# Reading a minibinder interface on a ferric uptake regulator

Target, a Fur family transcriptional regulator from Tenacibaculum: MRNTVSLQAIKSYVIDKNGAVSAVELVEYFKNRFNKTTIYRVLARLEEQGEVHSVIGKDANTYYATCHSTCSKESHNDNHVHRQCKKCGELSCVEIEMRAPTSNDFIIEETKILLIGVCKNCQ

Starting minibinder, 71 residues: SAAERRALEARIRELTREANALRERANEEFAEQLDFQLSVLRELMAARRIDAENVEEARENIGRLQRAIDQ

Backbone model:
Amino acid sequence: MRNTVSLQAIKSYVIDKNGAVSAVELVEYFKNRFNKTTIYRVLARLEEQGEVHSVIGKDANTYYATCHSTCSKESHNDNHVHRQCKKCGELSCVEIEMRAPTSNDFIIEETKILLIGVCKNCQ
Amino acid sequence: SAAERRALEARIRELTREANALRERANEEFAEQLDFQLSVLRELMAARRIDAENVEEARENIGRLQRAIDQ
């Protein structure tokens, strides 16, 4: 696995974030160092390697969070649930166990669940 | 090896020339991004061992900047 300057910087930012970080936030934070195309390519590589996973928020933006146990190519365990505050937009992973959906005559390869509500700070 | 180091140094010098030329016609945002790549190239040149993977990444990043500036 290549461990280059851009990969280290972006990976470290996502890991240090308490919760998920949007691609928009990453582009803005790194605008003085990396072109946005570099940032998207690094994010795609990190997701391919199972280091982060992506989720589409209510605002249609893509968010990235670290994968602790379930997002490797060899593990297709997608039991993680995400939540997003409709007031501040904060998106994070939640430890909620939910029954995986099934569908006759359709192979489900991925299930993504996004809970929309109001976070503690916005209540 | 010495030959490998000399090859990497030549690549860094060429990338530095390319980045400086781009910088002169870049807007402020792209110029700052090029300044960062130039700082990475300086550190690579000064290192006891030049990391070839980081030289290649700098080349890729400067290429992306060139395409963005040329739009």

The site has two parts: the target's N-terminal segment, around T4, V5 and S6, and its K31 to N35 loop with the following helix, which carries T37, T38 and R41. Binder helix 2 lies against the loop and V5, while helix 3 spans the N-terminal segment and that target helix.

All structures and binding effects here are computed, and none is measured in a laboratory. Each design makes one or two replacements in the template, the best binder so far.

## 1. E53D

E53D improves predicted binding and gives a new template. In helix 3, glutamate and aspartate both rest against target R2. The side chain shortens and keeps its charge, but the contacts do not show why that is favored.

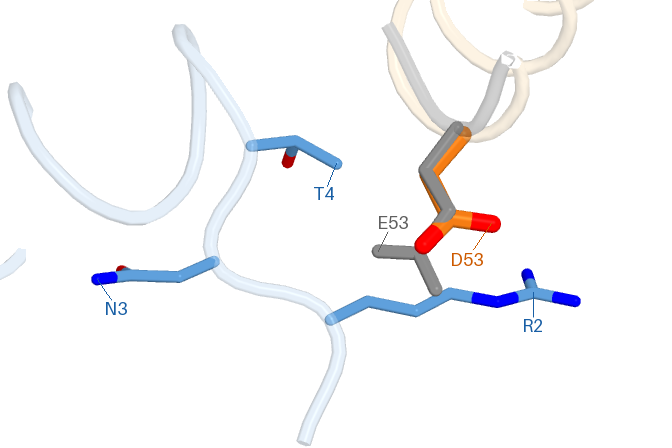
E53D, with the old side chain in gray, the new one in orange and target R2, N3 and T4 in blue. The close-ups each come from a single predicted structure, whose polar contacts are dashed; the text goes by what most predictions agree on, which may be fewer bonds.

## 2. N61L

With N61L, predicted binding is greatly reduced. The template's asparagine, in helix 3, hydrogen-bonds to target S6 and T38. Leucine is similar in size but cannot make those bonds, which may explain why the binder no longer docks reliably. N61 stays.

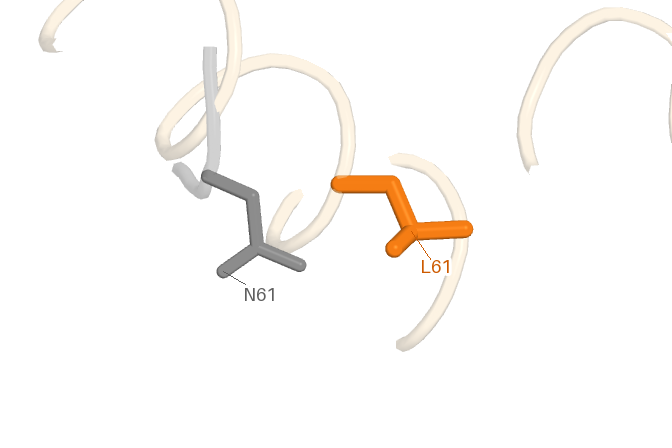
A close view of N61L.

## 3. F30Y and E56D

The modelled interface improves with F30Y and E56D, and both enter the template. Either ring at position 30, in helix 2, only grazes target N35, and neither acid at position 56, in helix 3, has a lasting target contact. The contacts leave the gain unexplained, and neither replacement can be credited alone.

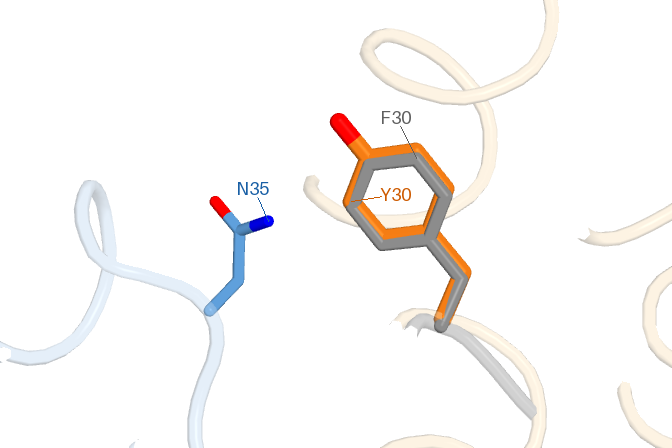
F30Y with target N35.

## 4. F36I

F36I sharply reduces predicted binding and is set aside. From helix 2, the phenylalanine packs against target V5, R33 and F34, joining the two parts of the site. The isoleucine design has no dependable placement, perhaps because a smaller, branched side chain cannot span that surface.

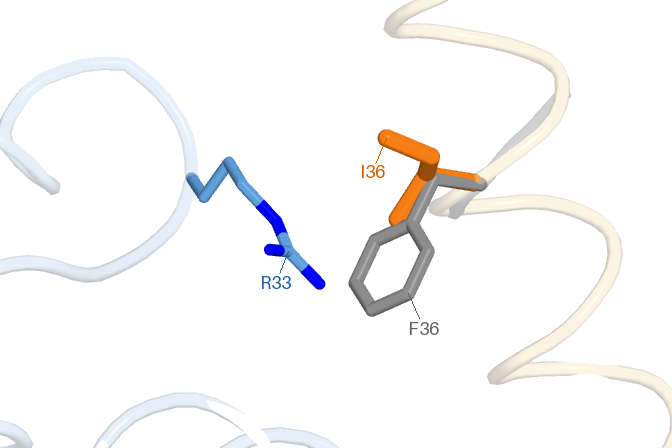
F36I with target R33.

## 5. Y30F and E57H

When Y30F is paired with E57H, the modelled interface deteriorates severely, and neither is kept. Binder E57, in helix 3, hydrogen-bonds to target T4 and S6 and to the backbone of V5 and S6. The new design's position is uncertain. Since earlier templates dock with F30, losing the carboxylate is the likelier cause, though the pair does not isolate it.

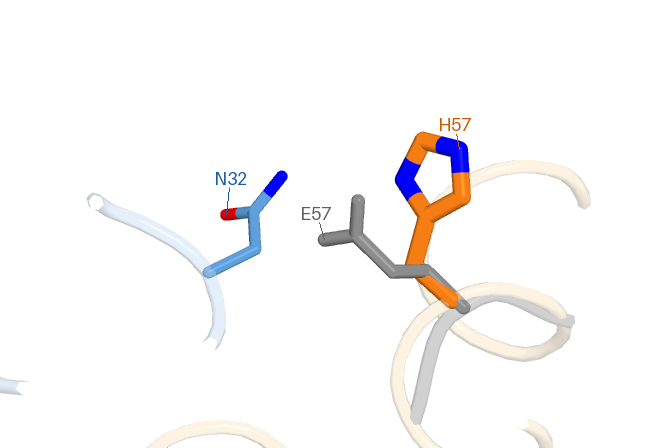
E57H with target N32.

## 6. Q33L and N61Q

Together, Q33L and N61Q greatly reduce predicted binding, so the template stands. Binder Q33, in helix 2, hydrogen-bonds to the backbone of target K31, F34 and N35. Leucine removes that amide, while glutamine at 61 may push its own amide out of register with target S6 and T38. Either could account for the lack of a convincing complex.

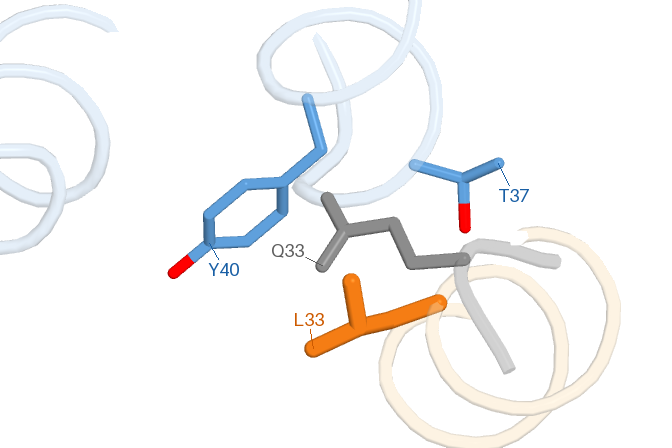
Q33L with target T37 and Y40.

## 7. F36Y

Predicted binding is much reduced by F36Y, and F36 remains. Tyrosine adds only a hydroxyl to the ring that meets target V5, R33 and F34, yet no reliable arrangement emerges. Aromatic character alone seems insufficient: the hydroxyl may lack room or a hydrogen-bond partner.

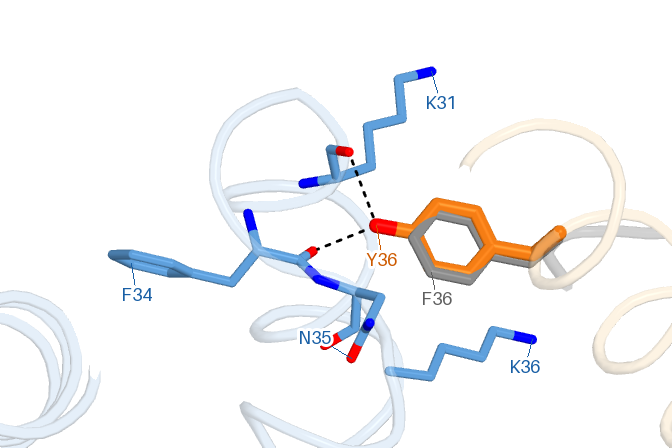
F36Y with target K31, F34, N35 and K36.

## 8. Y30F and D53I

Y30F with D53I makes the modelled interface deteriorate badly, and both are dropped. In the template, Y30 skims target N35 and D53 lies against target R2; the new binder cannot be placed with confidence. Losing an acid beside an arginine is a plausible cost, but a contribution from position 30 cannot be excluded.

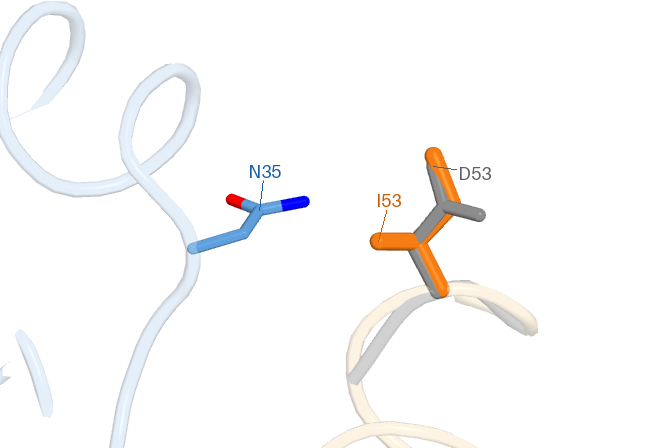
D53I with target N35.

## 9. Q33F

Q33F strongly reduces predicted binding and is not adopted. Besides bonding to the loop backbone, the glutamine fits against target R33, F34 and N35. Changing this residue alone is enough to leave the docking uncertain, probably because the ring adds bulk while removing the hydrogen bonds.

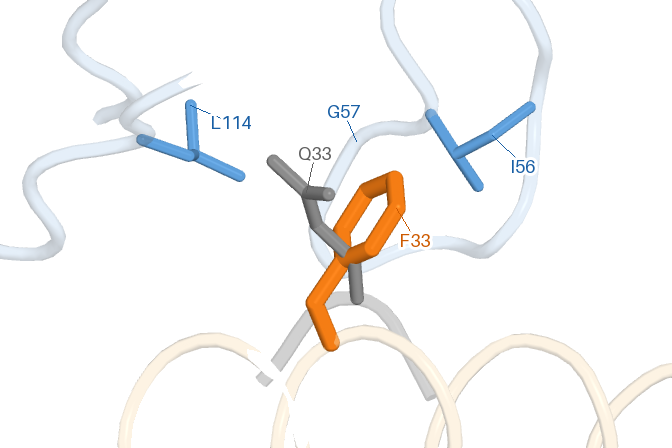
Q33F with target I56, G57 and L114.

## 10. R64D

Predicted binding is improved by R64D, which joins the template. The arginine, in helix 3, contacts target T37 and T38 but puts a positive charge beside target R41. Aspartate still touches T37 and hydrogen-bonds to T38, and it forms a salt bridge with R41. Turning repulsion into attraction is the likely benefit.

Neighboring contacts change too. Binder E60 now packs against target R41 and forms a salt bridge with target R45, and binder E57 gains a hydrogen bond to the backbone of target L7. Binder N61 gives up its bond to target T38.

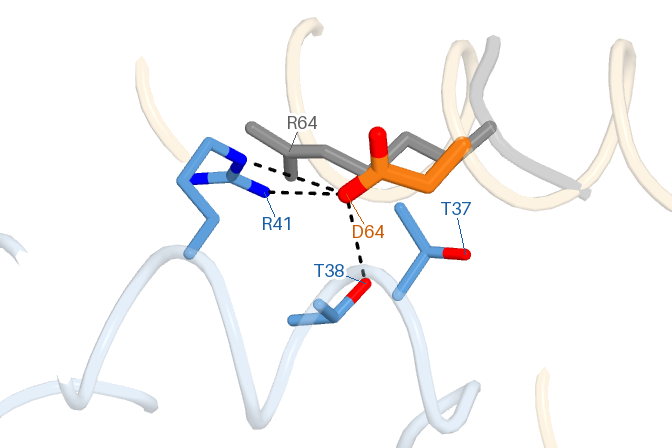
R64D with target T37, T38 and R41.

## 11. N54D and N61Y

Combining N54D and N61Y reduces predicted binding steeply, so both asparagines stay. In helix 3 of the template, N54 hydrogen-bonds to the backbone of target V5, and N61 to target S6 and R41. Aspartate exchanges a hydrogen-bond donor for a charge, and tyrosine needs far more space. Either change, or both, may be why no trustworthy complex forms.

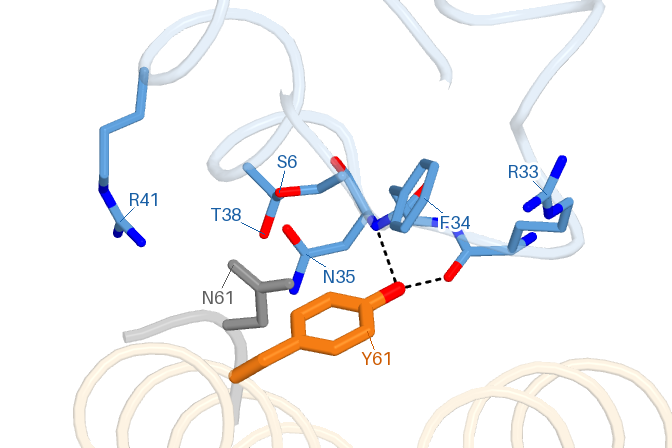
N61Y with target S6, R33, F34, N35, T38 and R41.

## 12. V40R

The modelled interface deteriorates greatly with V40R, which is discarded. The valine in helix 2 makes a hydrophobic contact with target V5, which arginine hardly touches. Binder F36 also loses target V5, binder E32 loses target N32, and binder Q33 loses its bond to the backbone of target N35. A long, charged side chain here appears to disturb the seating of the helix.

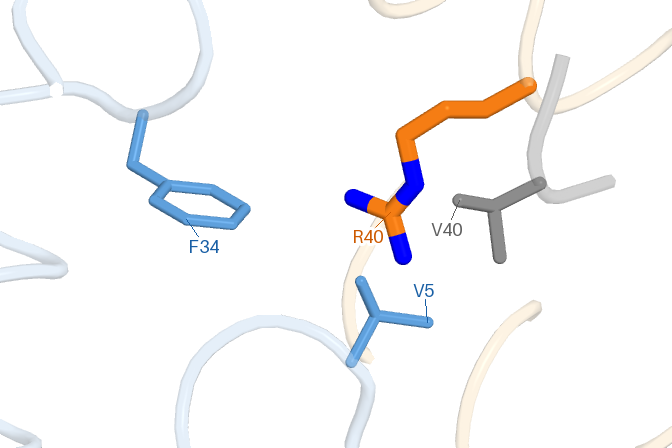
V40R with target V5 and F34.

## 13. N54F

N54F reduces predicted binding, and the template keeps N54. The ring still lies against target T4 but cannot hydrogen-bond to the V5 backbone. Binder V40 also loses target V5, and binder N61 its bond to target S6. New packing of binder D53 on target R2 and binder E57 on target V5 apparently does not compensate.

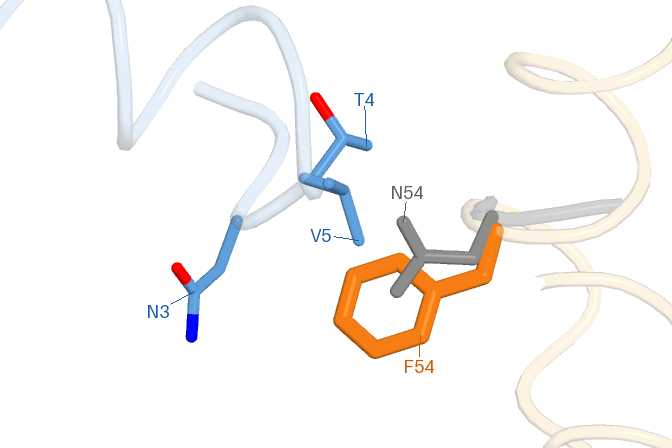
N54F with target N3, T4 and V5.

## 14. E29T

With E29T, predicted binding is essentially unchanged, and E29 is retained. Both side chains, in helix 2, merely brush target K31. The glutamate's charge seems to contribute little at this edge of the interface.

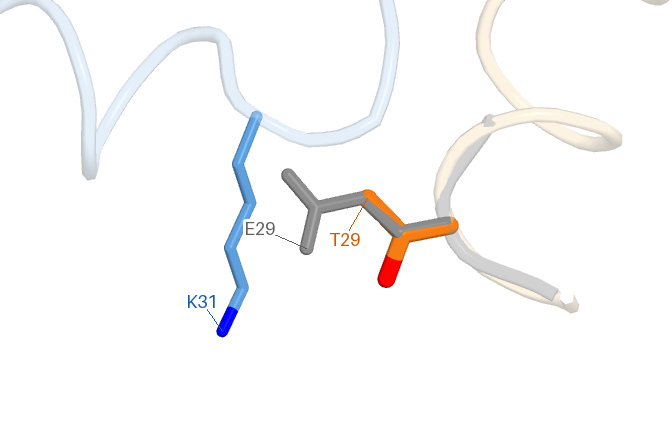
E29T with target K31.

## 15. Q33F

Made in the template that now carries D64, Q33F again greatly reduces predicted binding and is rejected. Here the glutamine bonds to the side chain of target N35 as well as to the loop backbone. Phenylalanine leaves the binder without a settled position, suggesting that the salt bridges from helix 3 cannot replace this anchor.

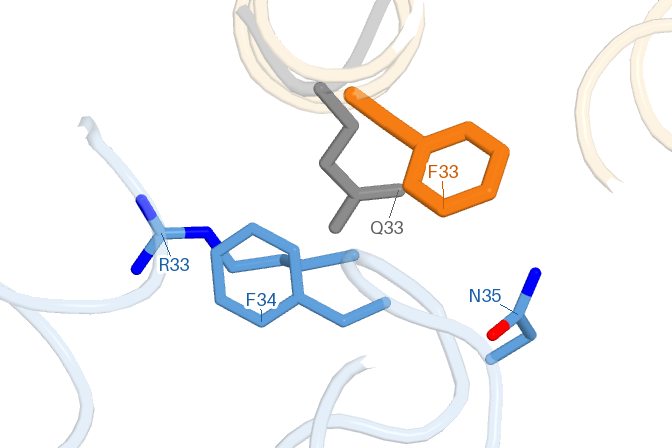
Q33F with target R33, F34 and N35.

## 16. E32N and L65Q

E32N and L65Q leave predicted binding about the same, so neither is carried forward. The new asparagine in helix 2 keeps the contact with target N32 and adds a hydrogen bond to it. In helix 3, glutamine at 65 scarcely meets target N35, where leucine packs. Binder Q33 loses its bond to that side chain, while packing increases at target K31 and N32. The gains and losses may cancel, or each may be small.

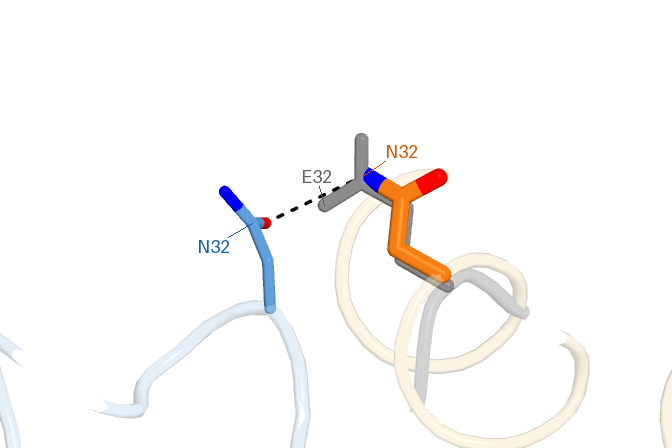
Binder replacement E32N with the target's N32.

## 17. F36V and L65E

With F36V and L65E, the modelled interface deteriorates drastically, and the template is retained. The pair removes the ring that meets target V5, R33 and F34 and puts a charge where leucine meets target N35. No dependable docking results. The other replacements at 36 cast suspicion on valine, but the two effects are not separated.

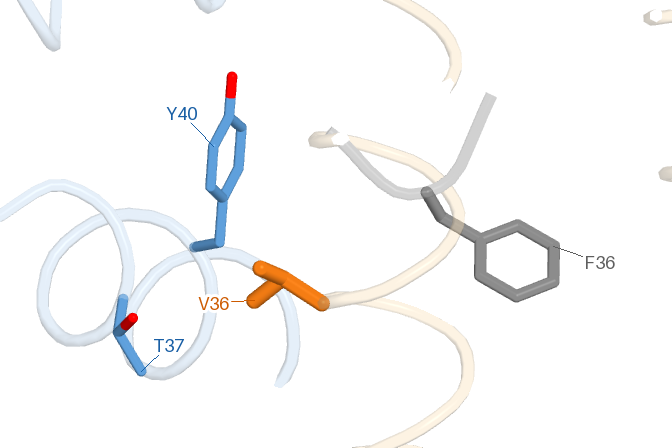
F36V with target T37 and Y40.

## 18. E57T

Predicted binding is heavily reduced by E57T, so E57 stays. The glutamate hydrogen-bonds to target T4 and S6 and to the backbone of V5, S6 and L7, at the start of a helix, where exposed NH groups suit a carboxylate. Threonine is probably too short to cap that helix and lacks the charge; this binder's placement is unresolved.

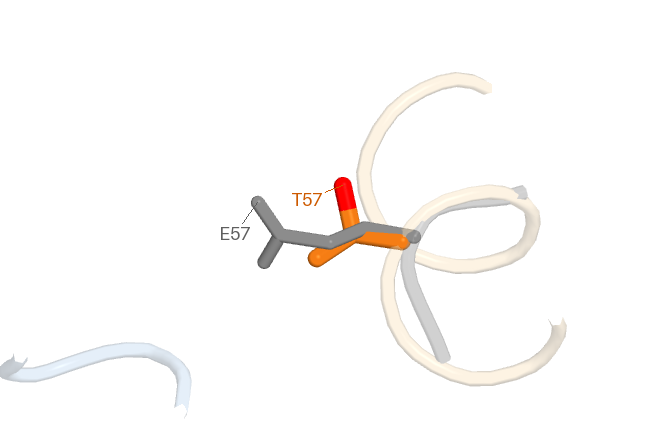
A close view of E57T.

## What this target wants from a binder

The best overall is design 10, which carries F30Y, E53D, E56D and R64D. Its modelled interface is confident, and its predicted binding is greatly improved over the start.

Final sequence: SAAERRALEARIRELTREANALRERANEEYAEQLDFQLSVLRELMAARRIDADNVDEARENIGDLQRAIDQ

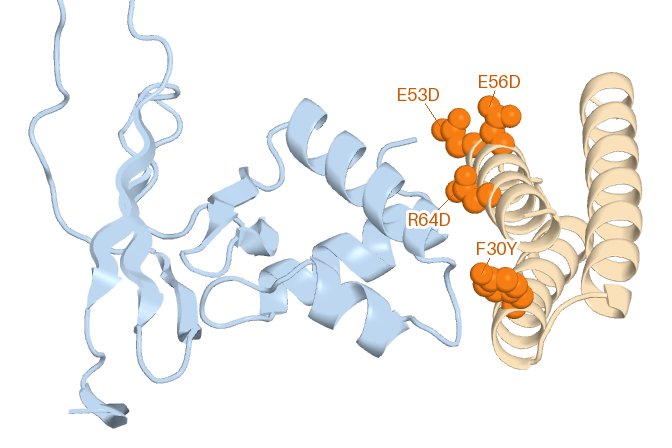
The final complex, with the target in pale blue, the binder in pale orange and the side chains that differ from the start as orange spheres.

On binder helix 2, the predictions favor glutamine at 33 to bond with the target's loop backbone, phenylalanine at 36 to bridge target V5 and the loop, and a small hydrophobic residue such as valine at 40. On helix 3, they favor glutamate at 57 to cap the target's first helix, flanked by hydrogen-bonding asparagines at 54 and 61. Acids at 60 and 64 complement the basic patch of target R41 and R45.

Aspartate is preferred at binder position 53, which touches target M1 in the final complex, while Y30 and D56 are supported only as a pair. Binder positions 29, 32 and 65 tolerate some change.

The predictions argue against nonpolar side chains in place of the amides at 33, 54 and 61, a smaller or hydroxylated side chain at 36, arginine at 40, loss of the carboxylate at 57, and a positive charge facing target R41.